Engineer: Which surface of the target does the binder cover?

Analyst: A largely acidic face of a nucleotidyltransferase domain protein from Methanotrichaceae, spanning a helix, neighbouring strands and loops, and a second helical patch. All structures and binding outcomes here are computed predictions, not measurements.

Engineer: The target is: MLSELLSSEERIRLLRYALTTAPVTVTEAARAVAVNKGLASRYLALLVEEGYLKRAGRDFYTIDDPKTRSLKAFLNIEALDDKVHLPDWAIGIGLYGSWATGTNASESDLDLWLLVEEIGPETELEVARLERDLSAAMGCEATILVLTMDKLAALREEDFPFYMSLMREAKTLAGESLEP

The starting minibinder is: SLTEEERDYYDYRLSRLLRKYLRLRRRADDDDDDDDDGRRNARQRRRIREMMRDVASQYYRALNA

Analyst: It binds through two helices in the model. Residues numbered up to 65 are the binder's, and all the higher numbers we discuss are the target's.

Engineer: Take E6→L/R23→T/Q58→K. In the first helix, E6 touches L125 and R23 pairs with D109. In the second, Q58 hydrogen-bonds to the backbone of G120, T123 and E124. Is binding impaired?

Analyst: Yes, severely, in the prediction. No reliable pose emerges. Losing the salt bridge or the backbone bonds may matter, but the swaps can't be separated.

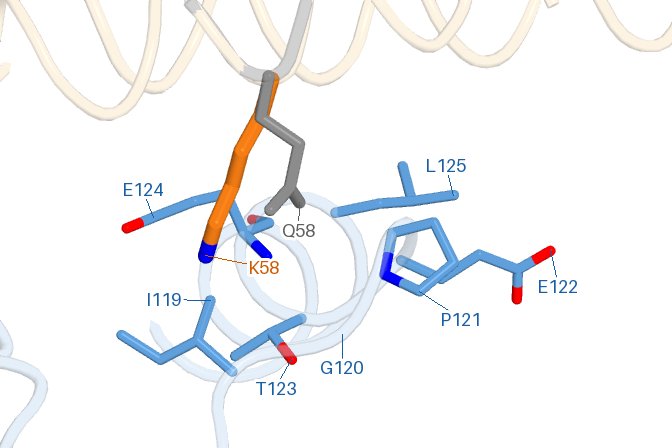
Q58→K laid onto the earlier pose near G120, P121 and E124, with the old side chain gray, the new one orange and target residues blue. The close-ups each come from a single predicted structure, whose polar contacts are dashed; the text counts only contacts that most of the models share.

Engineer: Which way does affinity move with Y9→Q/Q58→L? Y9 lies against L125, A128, R129 and R132.

Analyst: Upward, as modelled, making this the current lead. Q9 touches only R129, L58 rests on G120 and P121, and E5 and D8 gain salt bridges to R129 and R132. So Q58's hydrogen bonds are dispensable, and leucine plausibly suits the nonpolar proline ring.

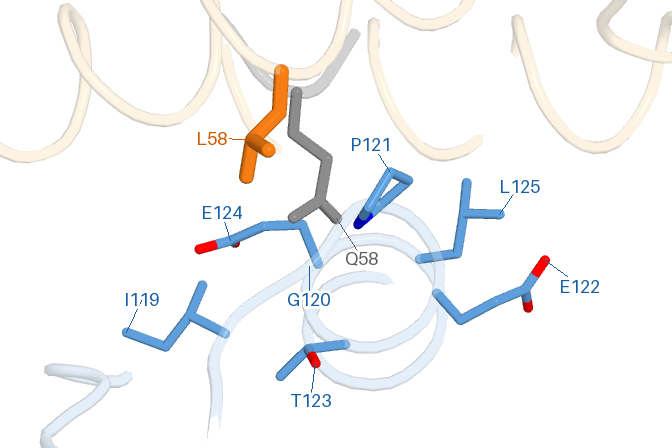
Q58→L beside G120, P121 and E124.

Engineer: Would the binder hold more firmly with Y12→N/K20→L/R27→K? Y12 rests on E131 and R132, K20 pairs with D109 and D111, and R27 grazes E107.

Analyst: No, far less firmly, by prediction. The model finds no convincing placement, perhaps because an aromatic contact and two salt bridges go together.

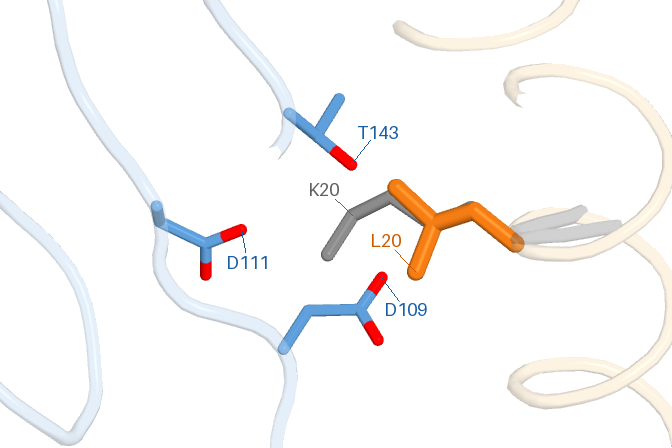
K20→L laid onto the earlier pose, with D109, D111 and T143.

Engineer: Does E5→S/E6→V/D8→N/D54→N impair binding? E5, D8 and D54 pair with R129, R132 and K151, while E6 touches L125 near E122.

Analyst: Yes, predicted binding drops sharply, with no dependable pose. Neutral side chains can't form those salt bridges, which may be the cause.

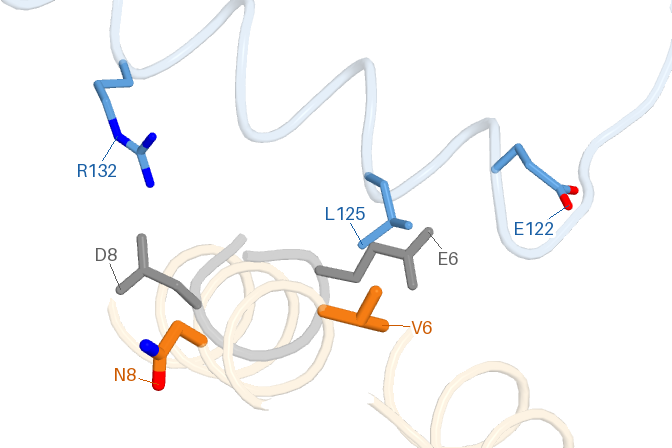
E6→V and D8→N near E122, L125 and R132.

Engineer: Where does Y10→F/Y12→A/R47→M/L58→Y take affinity? Y10 bonds to P121's backbone and touches L125, and R47 pairs with D159 beside L155 and F162. Y12 covers E131 and R132, and L58 covers G120 and P121.

Analyst: Far downward, in the model. The binder shifts, A12 has no steady partner, and M47 only brushes L155. Y58 gains a backbone bond to I119, but that apparently can't offset the losses.

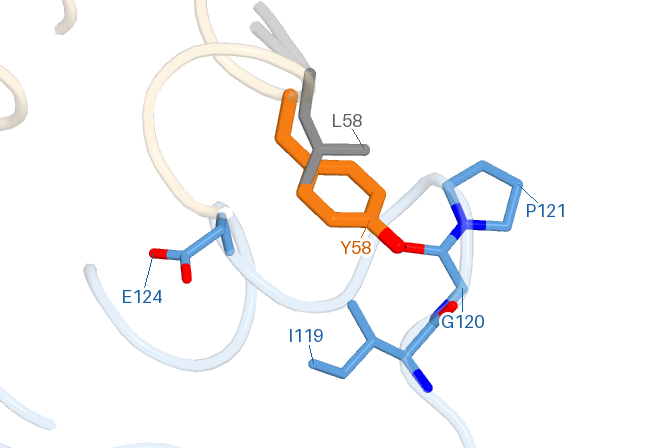
L58→Y beside I119, G120, P121 and E124.

Engineer: Would R13→Y/R47→Q give a firmer hold? R13 pairs with E124 and E131 and bonds to I144's backbone, and R47 pairs with D159.

Analyst: No, a much weaker one is expected, and the pose becomes uncertain. Each helix loses an arginine that probably anchors it to the acidic surface.

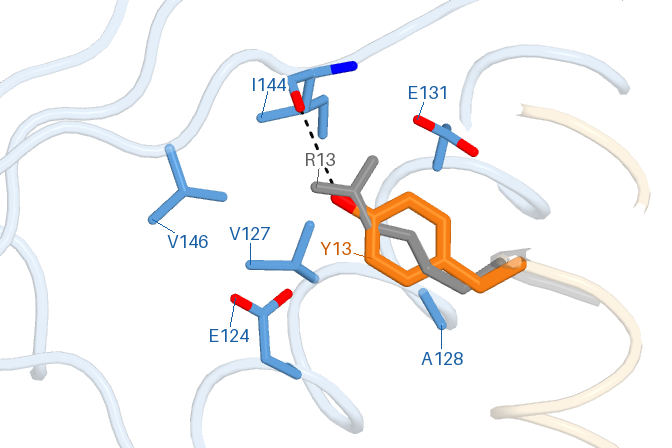
R13→Y among E124, V127, E131 and I144.

Engineer: Is binding impaired by E6→D/Q9→L/Y10→F? E6 touches L125, Q9 touches R129, and Y10 sits on P121 and L125.

Analyst: Not at all. It's predicted to improve, and this becomes the current lead. L9 spreads across L125, A128 and R129, D6 stays on L125, and F10 keeps both neighbours despite losing the backbone bond. Better nonpolar coverage of the target helix is a likely reason. D8's bridge to R132 disappears, so it seems optional.

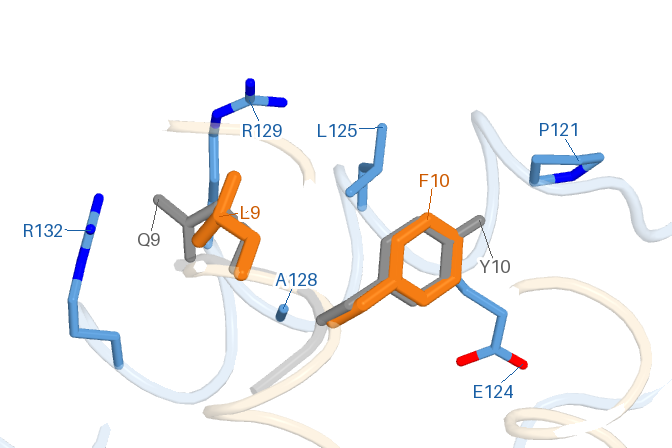
Q9→L and Y10→F against P121, L125, A128 and R129.

Engineer: Which direction for R16→K/R40→Q/R47→K/M51→W? R16 pairs with E131 and E141, R40 with E169, and R47 with D159. M51 lies on L145.

Analyst: Steeply downward, by prediction. K16 keeps the bridge to E141 but not E131, Q40 loses E169, and R46 lets go of D159. K47 holds its partners and W51 reaches I144 too. Thinner charge pairing or tryptophan's bulk could be responsible.

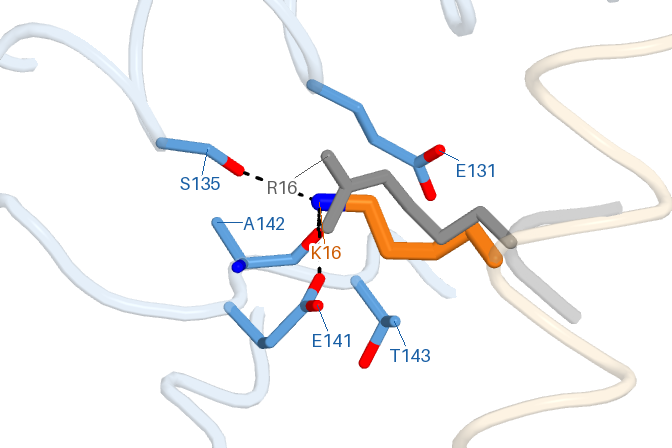
R16→K near E131, S135, E141 and A142.

Engineer: Would R16→L/K20→E/D54→E/V55→T hold more firmly? R16 pairs with E131 and E141, K20 with D109 and D111, and D54 with K151. V55 touches E124.

Analyst: Yes, the predicted hold is firmer, and this is now the current lead. L16 nestles against E131, E141 and T143, E54 keeps K151, T55 hydrogen-bonds to E124, and R23 gains a bridge to E141. E20 bonds to T143 but sits near two like charges. The new packing and bonds may outweigh that repulsion, though no swap is isolated.

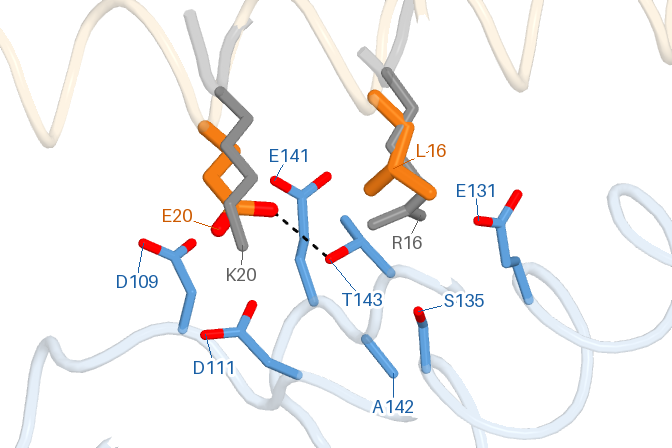
R16→L and K20→E near D109, D111, E131, E141 and T143.

Engineer: Does Y12→L/L16→H/R40→N/L58→E impair binding? Y12 and L16 flank E131, R40 pairs with E169, and L58 covers G120, P121 and E124.

Analyst: Yes, heavily, in the model, leaving no trustworthy pose. E58 would put an acid next to E124, one of several possible causes.

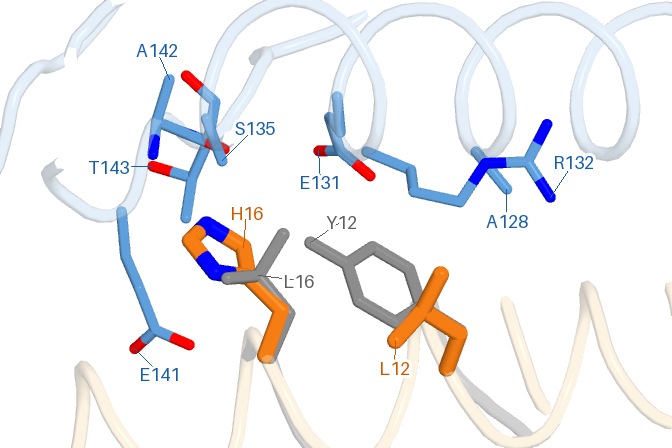
L16→H and Y12→L laid onto the earlier pose near E131, R132, E141 and T143.

Engineer: How does affinity move with E5→R/L58→V? E5 pairs with R129, and L58 sits by P121.

Analyst: Far downward, as computed. The binder shifts and neither new residue keeps a steady contact. R129 may repel the arginine, and valine may be too short to replace leucine.

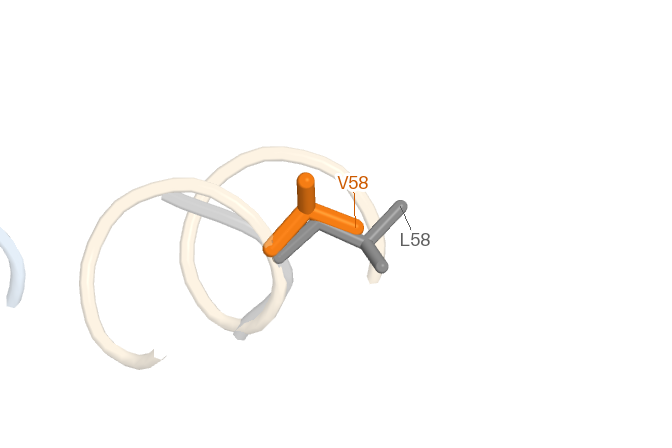
L58→V with the old binder laid onto the new pose, and no target residue close enough to draw.

Engineer: Would E20→K/R61→E hold more firmly? E20 sits by D109, D111 and T143, and R61 has no steady partner.

Analyst: No, about as firmly, by prediction, so the current lead stands. K20 regains both salt bridges and E61 touches P121, while R27 loses its bond to E107 and Q44 loses Y96. These changes may cancel out.

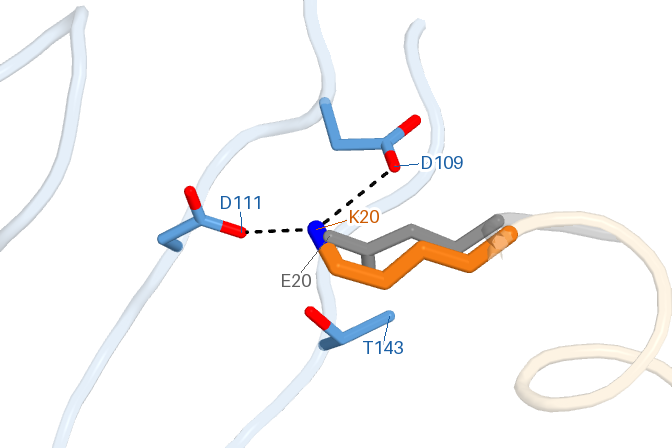
E20→K beside D109, D111 and T143.

Engineer: Is binding impaired by R19→K/R23→Y/R40→N/A62→W? R19 pairs with E141, R23 with D109 and E141, and R40 with E169. A62 touches P121.

Analyst: Yes, greatly, in the prediction, and no pose is credible. Tyrosine and asparagine can't replace the arginines' charge, and tryptophan may crowd P121.

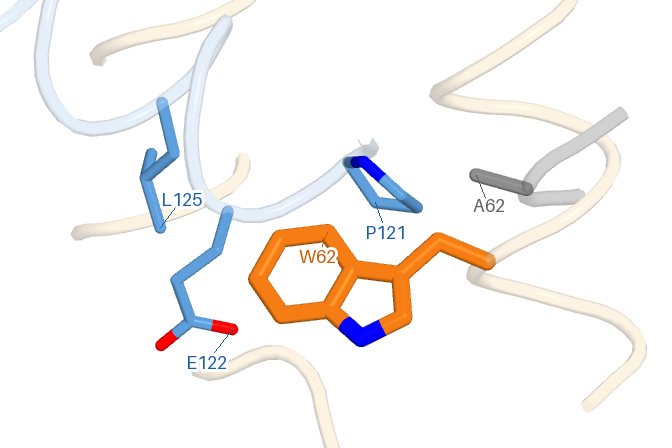
A62→W near P121, E122 and L125.

Engineer: Which way with E20→K/D37→E/R61→E? E20 bonds to T143, and neither D37 nor R61 has a steady contact.

Analyst: Nowhere; predicted affinity stays put and the current lead remains. K20 and E61 behave much as before. E37 makes no lasting contact, which probably explains why adding it matters little.

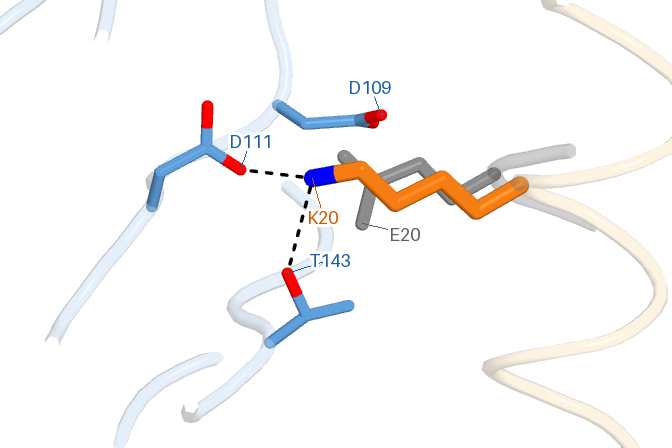
E20→K with D109, D111 and T143.

Engineer: Would L9→Y/L16→R/E20→R/L58→A hold more firmly? The leucines rest on L125, E131 and P121 respectively, among other residues, and E20 is beside D109.

Analyst: No, less firmly, the model predicts. R16 and R20 gain salt bridges, but Y9 leaves L125 and A58 leaves G120 and P121. The added charge pairs seemingly can't make up for the lost packing.

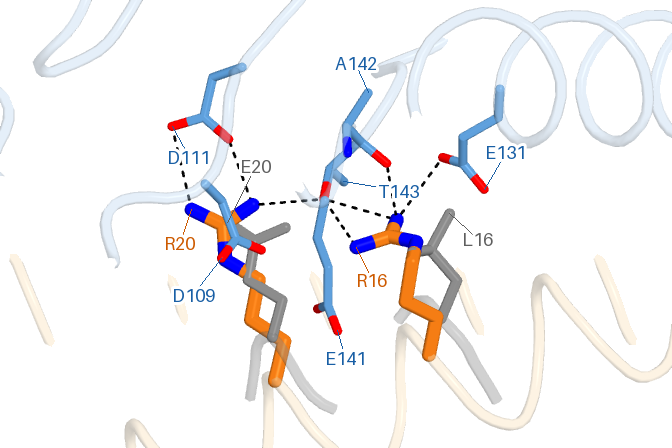
L16→R and E20→R near D109, D111, E131 and T143.

Engineer: Does E20→K/R40→K/R61→E impair binding? E20 is near D109 and D111, R40 pairs with E169, and R61 is free.

Analyst: No, predicted binding is preserved, and the current lead stays. K20 pairs with both aspartates and K40 keeps the bridge to E169, suggesting either basic residue serves at 40.

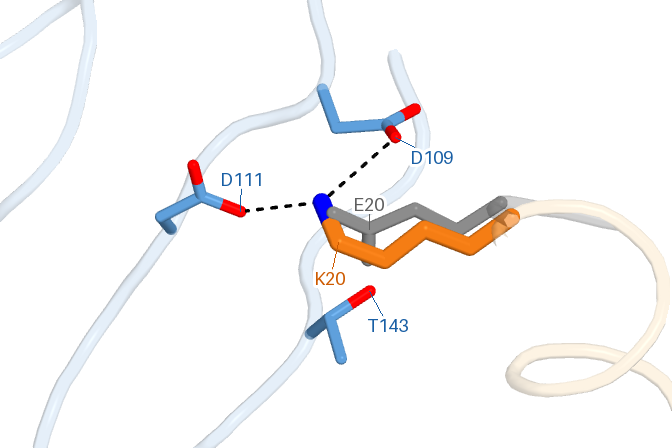
E20→K next to D109, D111 and T143.

Engineer: Which design is best overall?

Analyst: The one carrying E6→D/Y9→L/Y10→F/R16→L/K20→E/D54→E/V55→T/Q58→L. It is predicted to bind far better than the start, with a confidently modelled interface: SLTEEDRDLFDYRLSLLLREYLRLRRRADDDDDDDDDGRRNARQRRRIREMMRETASLYYRALNA

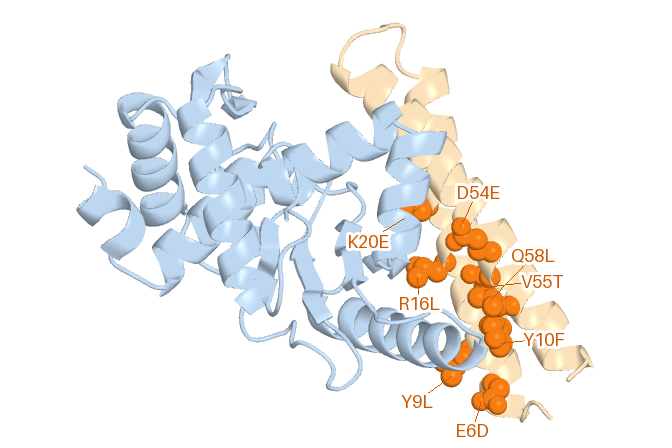
The final complex, with the target pale blue, the binder pale orange and side chains changed from the start as orange spheres.

Engineer: What does this target want from a binder?

Analyst: The predictions favor nonpolar packing framed by charge pairs, though grouped swaps make each assignment an inference. L9, F10 and L58 cover the target helix from P121 to R129, Y12 rests on E131 and R132, L16 reaches T143, and M51 lies on L145. Arginines at 13, 19, 23 and 47 meet E124, E131, E141, D109 and D159, and a basic residue at 40 meets E169. Acids at 5 and 54 face R129 and K151, and T55 offers E124 a hydroxyl. Position 20 tolerates glutamate or lysine, and 37 and 61 look permissive.

The predictions argue against stripping several of those charges, shrinking Y12 or L58, putting a charge at 58, or forcing tryptophan into 51 or 62. They also caution against trading leucine packing for extra salt bridges.